# Mutating a nanobody against an ABM domain protein

The target is an ABM domain-containing protein from Methanobacteriaceae.

Target sequence: MIIVNATITAKPGKRDELISKSQDLIKATRLEPGCISYNLYASTEDEDALVMIEQWENKEVLDTHMQTEHFKAFGVAIGDILAEELGIDLYSAEKV

Starting nanobody, numbered sequentially along the chain: DVQLVESGGGLVQPGGSLRLSCAYSGSISYFYPIDWYRQAPGKERELVAGIRREYFDGADSTNYADSVKGRFTISRDSAKNTVYLQMNSLKPEDTAVYYCNARRLSGFKKYEYWGQGTQVTVSS

The predicted pose of the binder on its target:
């Protein structure tokens, strides 16, 4: 199983716009073969901080996800509202 | 948790070539930016070249210091967890310890990792 933590810092005042623009991505991604979970979270302490927490069956399905139109469209849609680059962490993991 | 190990340094004549390797391990992924820095005696570390995987388009993006453009090439072999610096047309001013560096944002904390360095000596 692959776990992805994608940390997102929105520009001031752009958090709700980022959340809104992520909805089509989230819905389409959850329908992809090998997507175990795909959820966006907002920080309770930093109004500009969010994280996408993702679980994928393997690296191959994650690589396929990053080639989809809905993934690329999201990248274009949020480019102007990010304060900094995404923090992307991948883990190979098993449930205990 | 992240380890960077440089290799491939050595002594070479002006005009010669070397290929440096930076092997990375631990929780690092190829989405982390990986940079080469160098430090000559009595000077500060300077950025030489960098590579990152562009998250939304899946392509590698590269950048170079002006002093090395056209002579040095950075590349990545993700299957081997290794970043390479191909150094061609080497000059005496390229003599330095070369360091591999990775920076990432994880859990909204900034992390920085350095290798131990590999010596490159260009001597006539």

All structures and binding changes here are computed, not measured.

## Mutant 1

Basically, Arg104Lys + Leu105Ser + Gly107Tyr pushes predicted binding downward. In the nanobody's CDR3, Leu105 had rested against target Gly87, and Gly107 had grazed target Thr7 and Asp89. Tyrosine may be too bulky there, but the mutant has no reliable pose to check.

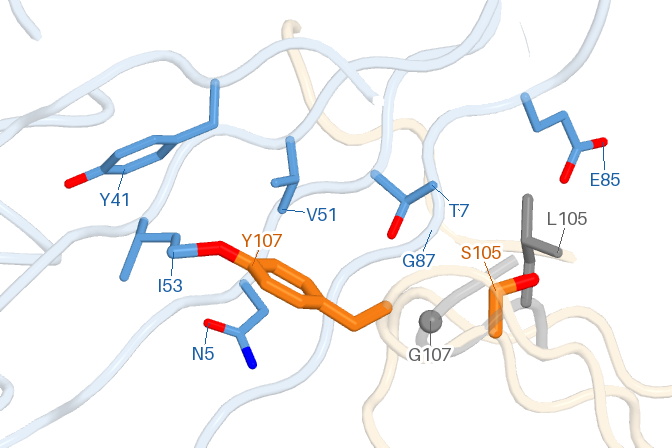
Gly107Tyr and Leu105Ser near target Thr7 and Gly87, with old side chains gray, new ones orange and target residues blue. Dashes in these pictures mark polar contacts in a single prediction; the text follows the consensus of the predictions, so the two can differ.

## Mutant 2

Ser106Pro lowers predicted affinity relative to the parent sequence. This CDR3 serine hydrogen-bonds to target Asp89. Proline has neither a hydroxyl nor a backbone NH to donate, and it stiffens the loop, which may explain why the docking becomes uncertain.

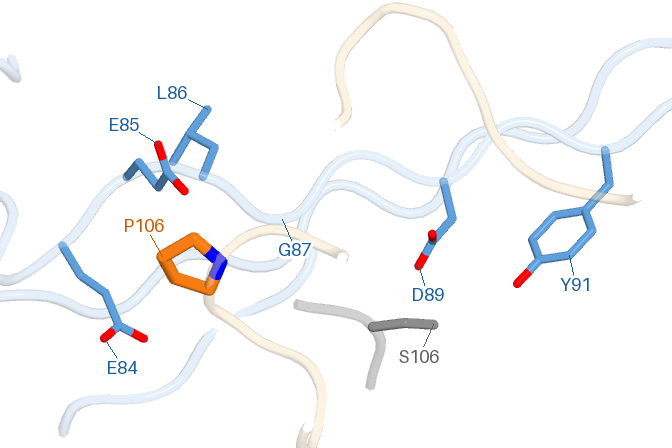
Ser106Pro, overlaid on the parent's pose near target Asp89.

## Mutant 3

As far as predicted binding goes, Glu54Lys + Asp57Gly + Leu105Lys is neutral. The two CDR2 positions make no lasting contact before or after. Lys105 keeps target Gly87, adding a hydrogen bond to Thr9 and a salt bridge to Glu84, while nanobody Phe108 loses target Leu50.

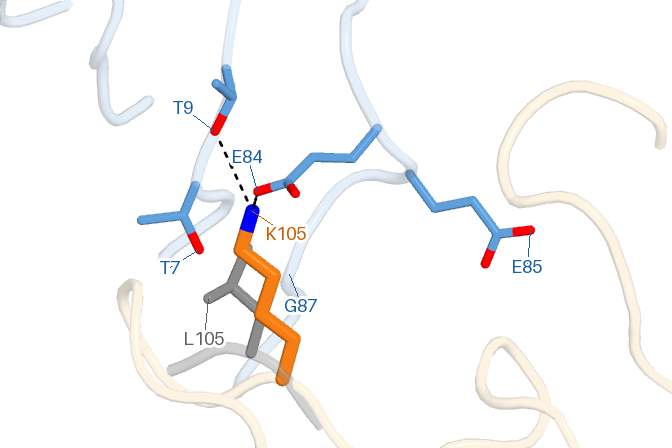
Leu105Lys beside target Thr9, Glu84 and Gly87.

## Mutant 4

Gly58Gln pushes predicted binding upward. The CDR2 glycine had no stable contact, whereas glutamine reaches Met66 on a target helix, probably extending the buried surface. This mutant becomes the parent sequence.

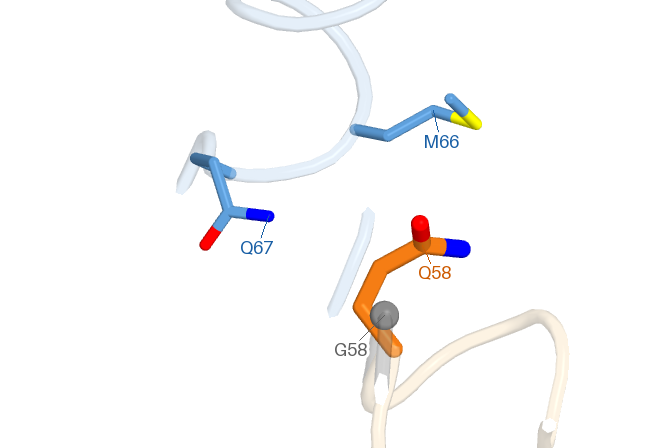
Gly58Gln beside target Met66 and Gln67.

## Mutant 5

Predicted affinity drops sharply with Phe31Ile + Phe56Gln + Ser106Arg, and no convincing pose emerges. CDR1's Phe31 had touched target Ile88, and Ser106 had bonded to target Asp89. CDR2's Phe56 had nestled among target Phe71, Phe74, Gly75, Ile78 and Leu86. Polar glutamine seems ill-suited to that greasy patch, though any of the three could contribute.

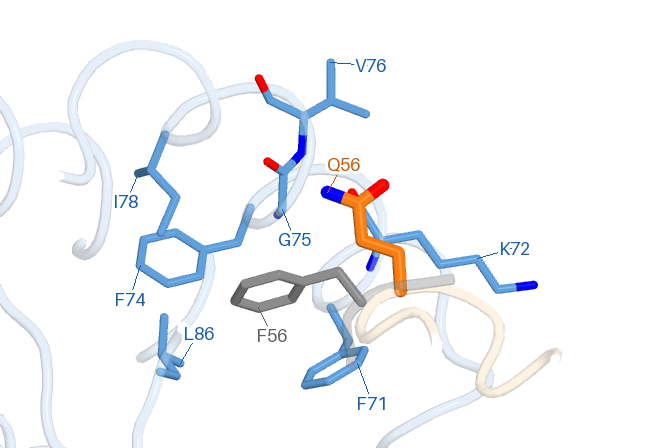
Phe56Gln, overlaid on the parent's pose among target Phe71, Phe74, Ile78 and Leu86.

## Mutant 6

For binding the target, Tyr32Val + Ser106Asp + Gly107Asn is predicted to be detrimental. Position 32 in CDR1 stays peripheral. Asp106 trades serine's hydrogen bond with target Asp89 for one with Tyr91 and brings two negative charges together. That repulsion plausibly outweighs the gains, including Asn107's backbone hydrogen bond to target Thr7.

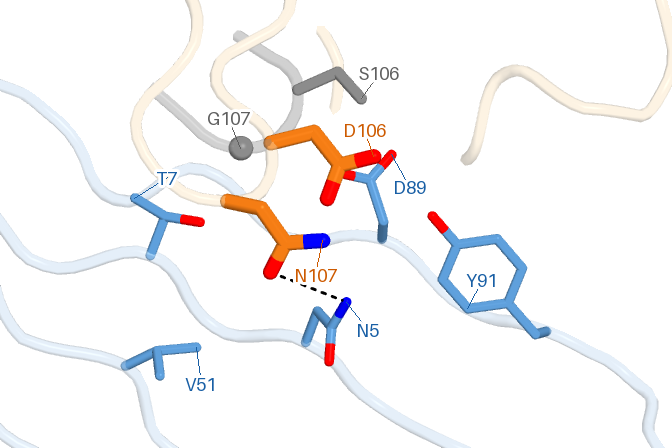
Ser106Asp and Gly107Asn near target Thr7, Asp89 and Tyr91.

## Mutant 7

Basically, Tyr55Pro + Leu105Thr + Gly107Ser sends predicted binding down. CDR2's Tyr55 had spanned target Met66, Phe71, Leu86 and Ile88, but proline reaches only the last two. Nanobody Gln58 also loses Met66. The CDR3 contacts hardly change, so the lost hydrophobic packing is the likelier cause.

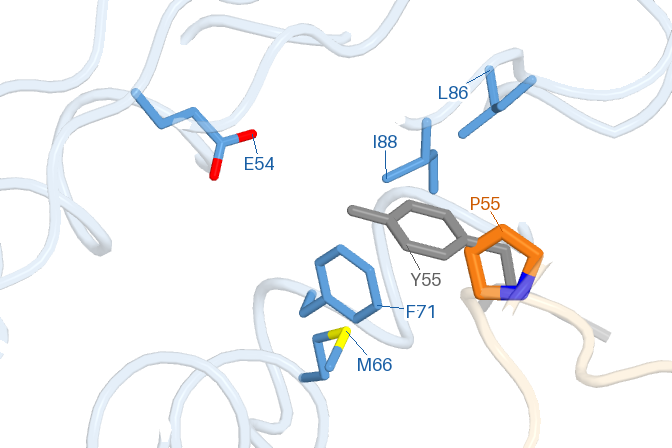
Tyr55Pro with target Met66, Phe71, Leu86 and Ile88.

## Mutant 8

Leu105Lys alone leaves predicted affinity about level with the parent sequence. Lysine still lies against target Gly87, adding a salt bridge to Glu84 and a hydrogen bond to the Glu85 backbone. Such bonds may barely repay the cost of shedding water.

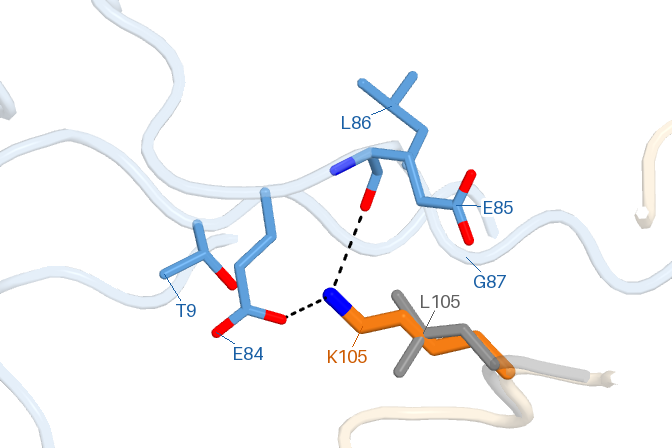
Leu105Lys near target Glu84, Glu85 and Gly87.

## Mutant 9

Pro33Arg + Gln58Leu + Lys110Tyr is strongly detrimental to predicted binding. CDR1's Pro33 had only brushed target Glu85, while Gln58 had covered target Met66. Tyrosine cannot reproduce the salt bridge from CDR3's Lys110 to target Glu84, but without a dependable pose the cause stays open.

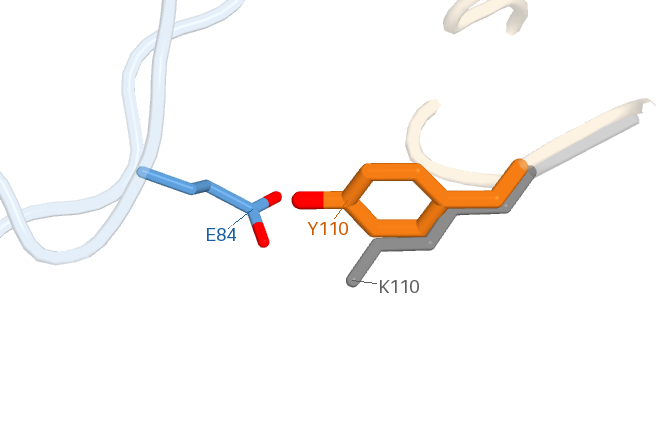
Lys110Tyr, overlaid on the parent's pose beside target Glu84.

## Mutant 10

Gly107Leu + Phe108Leu + Lys110Tyr pushes predicted binding far downward and leaves the placement unresolved. CDR3's Phe108 had lain across target strand residues Thr7, Ile8 and Ala49. Losing that ring, crowding position 107 and again removing the bridge to target Glu84 could each matter.

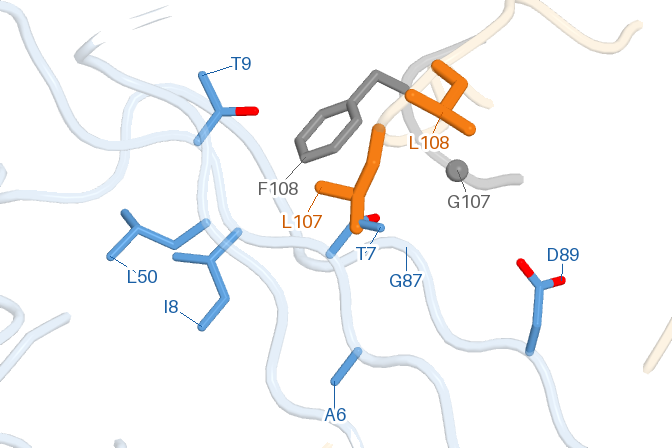
Gly107Leu and Phe108Leu, overlaid on the parent's pose near target Thr7, Ile8 and Asp89.

## Mutant 11

Predicted affinity falls steeply with Ser29Met + Tyr55His + Phe108Ser, and the model cannot settle on a pose. CDR1's Ser29 had merely skimmed target Ile88. The other mutations put smaller, more polar side chains at two well-packed positions, probably weakening the grip of both CDR2 and CDR3.

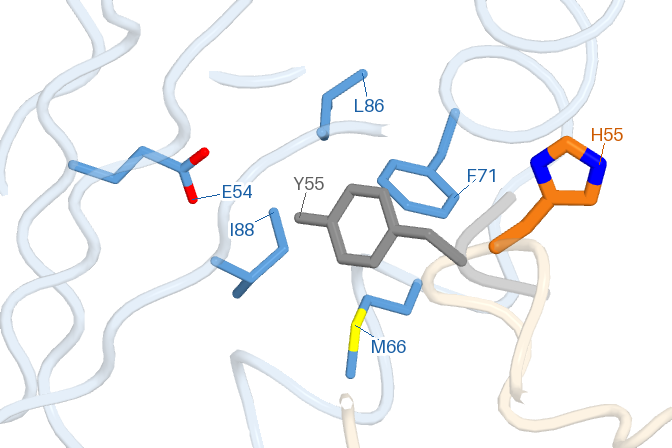
Tyr55His, overlaid on the parent's pose near target Met66, Phe71, Leu86 and Ile88.

## Mutant 12

As far as predicted binding goes, Ser29Asn + Phe31Tyr + Tyr32Asn is beneficial. Asn29 turns a glancing contact into a hydrogen bond with the backbone of target Ile88. Tyr31 preserves the packing on Ile88, and Asn32 remains marginal. Nanobody Leu105 and Phe108 also pick up target Thr7 and Val51, respectively. The credit cannot be divided, and all three mutations enter the parent sequence.

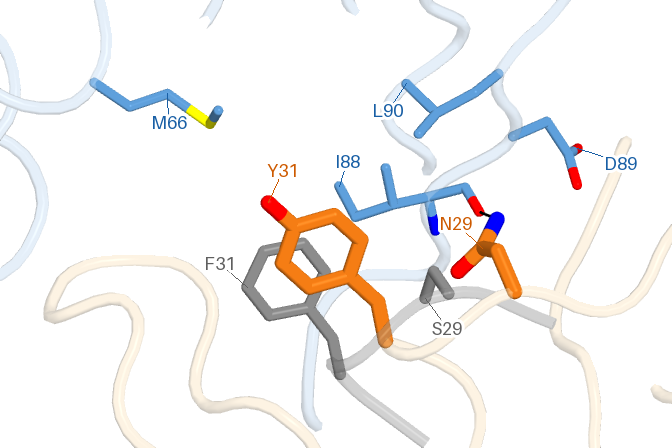
Phe31Tyr and Ser29Asn beside target Ile88, Asp89 and Leu90.

## Mutant 13

Basically, Tyr31Asn + Glu54Arg + Arg104Leu moves predicted binding downward. Asn31 still touches target Ile88, and Arg54 removes a like-charge pairing with target Glu85. However, leucine forfeits the salt bridge that Arg104 makes with target Asp89 in the parent sequence. That loss may outweigh CDR1's new packing on target Leu90.

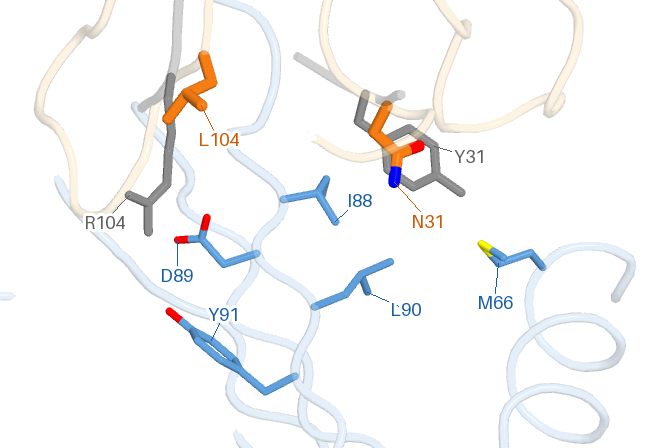
Tyr31Asn and Arg104Leu near target Ile88 and Asp89.

## Mutant 14

Tyr30Ile + Arg52Lys + Gly107Asp raises predicted affinity. In CDR1, Ile30 gives up a hydrogen bond to target Lys59, while CDR2's Lys52 retains the salt bridge to target Glu85. Asp107 gains a backbone hydrogen bond to target Thr7. This might help, although Asn107 made one in a weaker mutant, so the contacts explain the gain only partly. This is now the parent sequence.

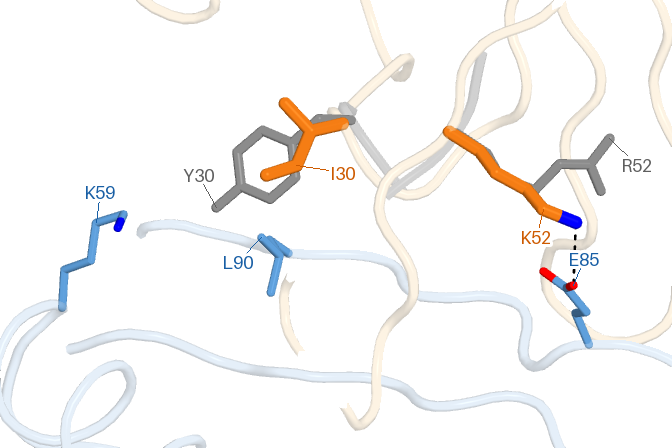
Arg52Lys and Tyr30Ile with target Lys59, Glu85 and Leu90.

## Mutant 15

For predicted binding, Tyr31Asp + Lys52Asn + Leu105Gln is highly detrimental. Asp31 still meets target Ile88, but Asn52 reduces the salt bridge with target Glu85 to a hydrogen bond. Gln105 keeps target Gly87 while losing Thr7 and Glu84. The hydrogen bonds from nanobody Asn29 and Asp107 vanish too, suggesting a general loosening.

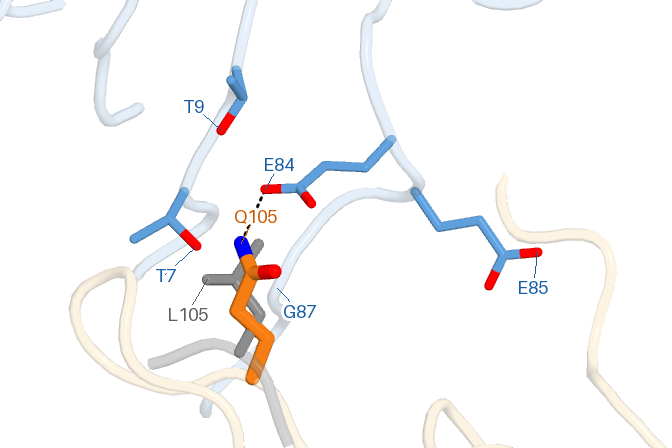
Leu105Gln near target Thr7, Glu84 and Gly87.

## Mutant 16

Tyr55Leu + Phe56Thr + Arg104Lys drives predicted binding far down. Lys104 preserves the bridge to target Asp89, which points suspicion at CDR2. Leu55 holds only target Phe71 and Leu86, and Thr56 abandons the hydrophobic patch, just grazing target Lys72. Both seem too small to replace the rings.

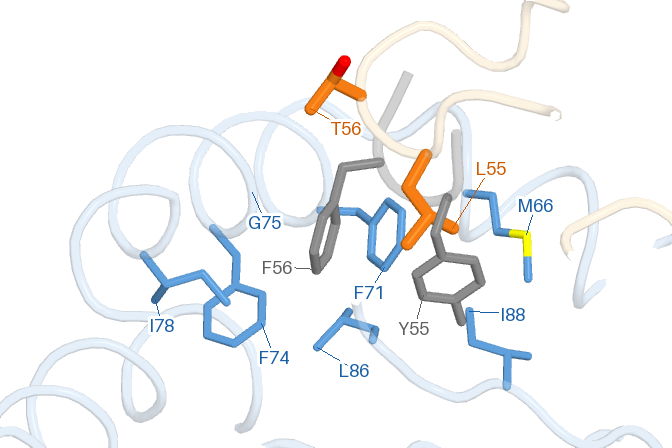
Tyr55Leu and Phe56Thr with target Met66, Phe71, Phe74, Ile78 and Leu86.

## What this target wants

The best design is mutant 14, carrying Ser29Asn + Tyr30Ile + Phe31Tyr + Tyr32Asn + Arg52Lys + Gly58Gln + Gly107Asp. Its predicted binding is far better than the starting nanobody's, with moderate confidence in the interface.

Final sequence: DVQLVESGGGLVQPGGSLRLSCAYSGSINIYNPIDWYRQAPGKERELVAGIKREYFDQADSTNYADSVKGRFTISRDSAKNTVYLQMNSLKPEDTAVYYCNARRLSDFKKYEYWGQGTQVTVSS

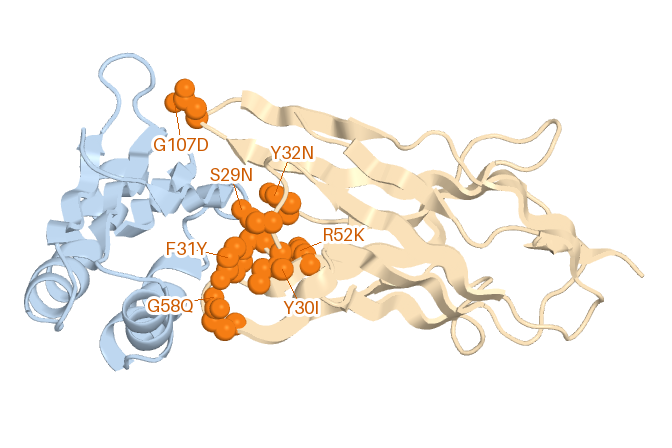
The final complex, with the target pale blue, the nanobody pale orange and side chains that differ from the start as orange spheres.

The predictions favor aromatic rings at nanobody positions 55 and 56, covering the hydrophobic surface around target Phe71 and Leu86, and at 108, against the strands bearing target Thr7 and Ala49. Glutamine at 58 extends the contact with target Met66 and is the only gain traced to a single mutation.

They also favor positive charges at nanobody positions 52, 104 and 110, facing target Glu85, Asp89 and Glu84, respectively. Nanobody Asn29, Ser106 and the backbone of Asp107 supply hydrogen bonds, Tyr31 packs against target Ile88, and position 105 accepts leucine or lysine.

On these predictions, avoid proline or aspartate at 106, bulky hydrophobic residues at 107, shrinking the rings at 55, 56 and 108, and removing the salt bridges. Apart from proline at 106, these warnings come from combined mutations and remain inferences.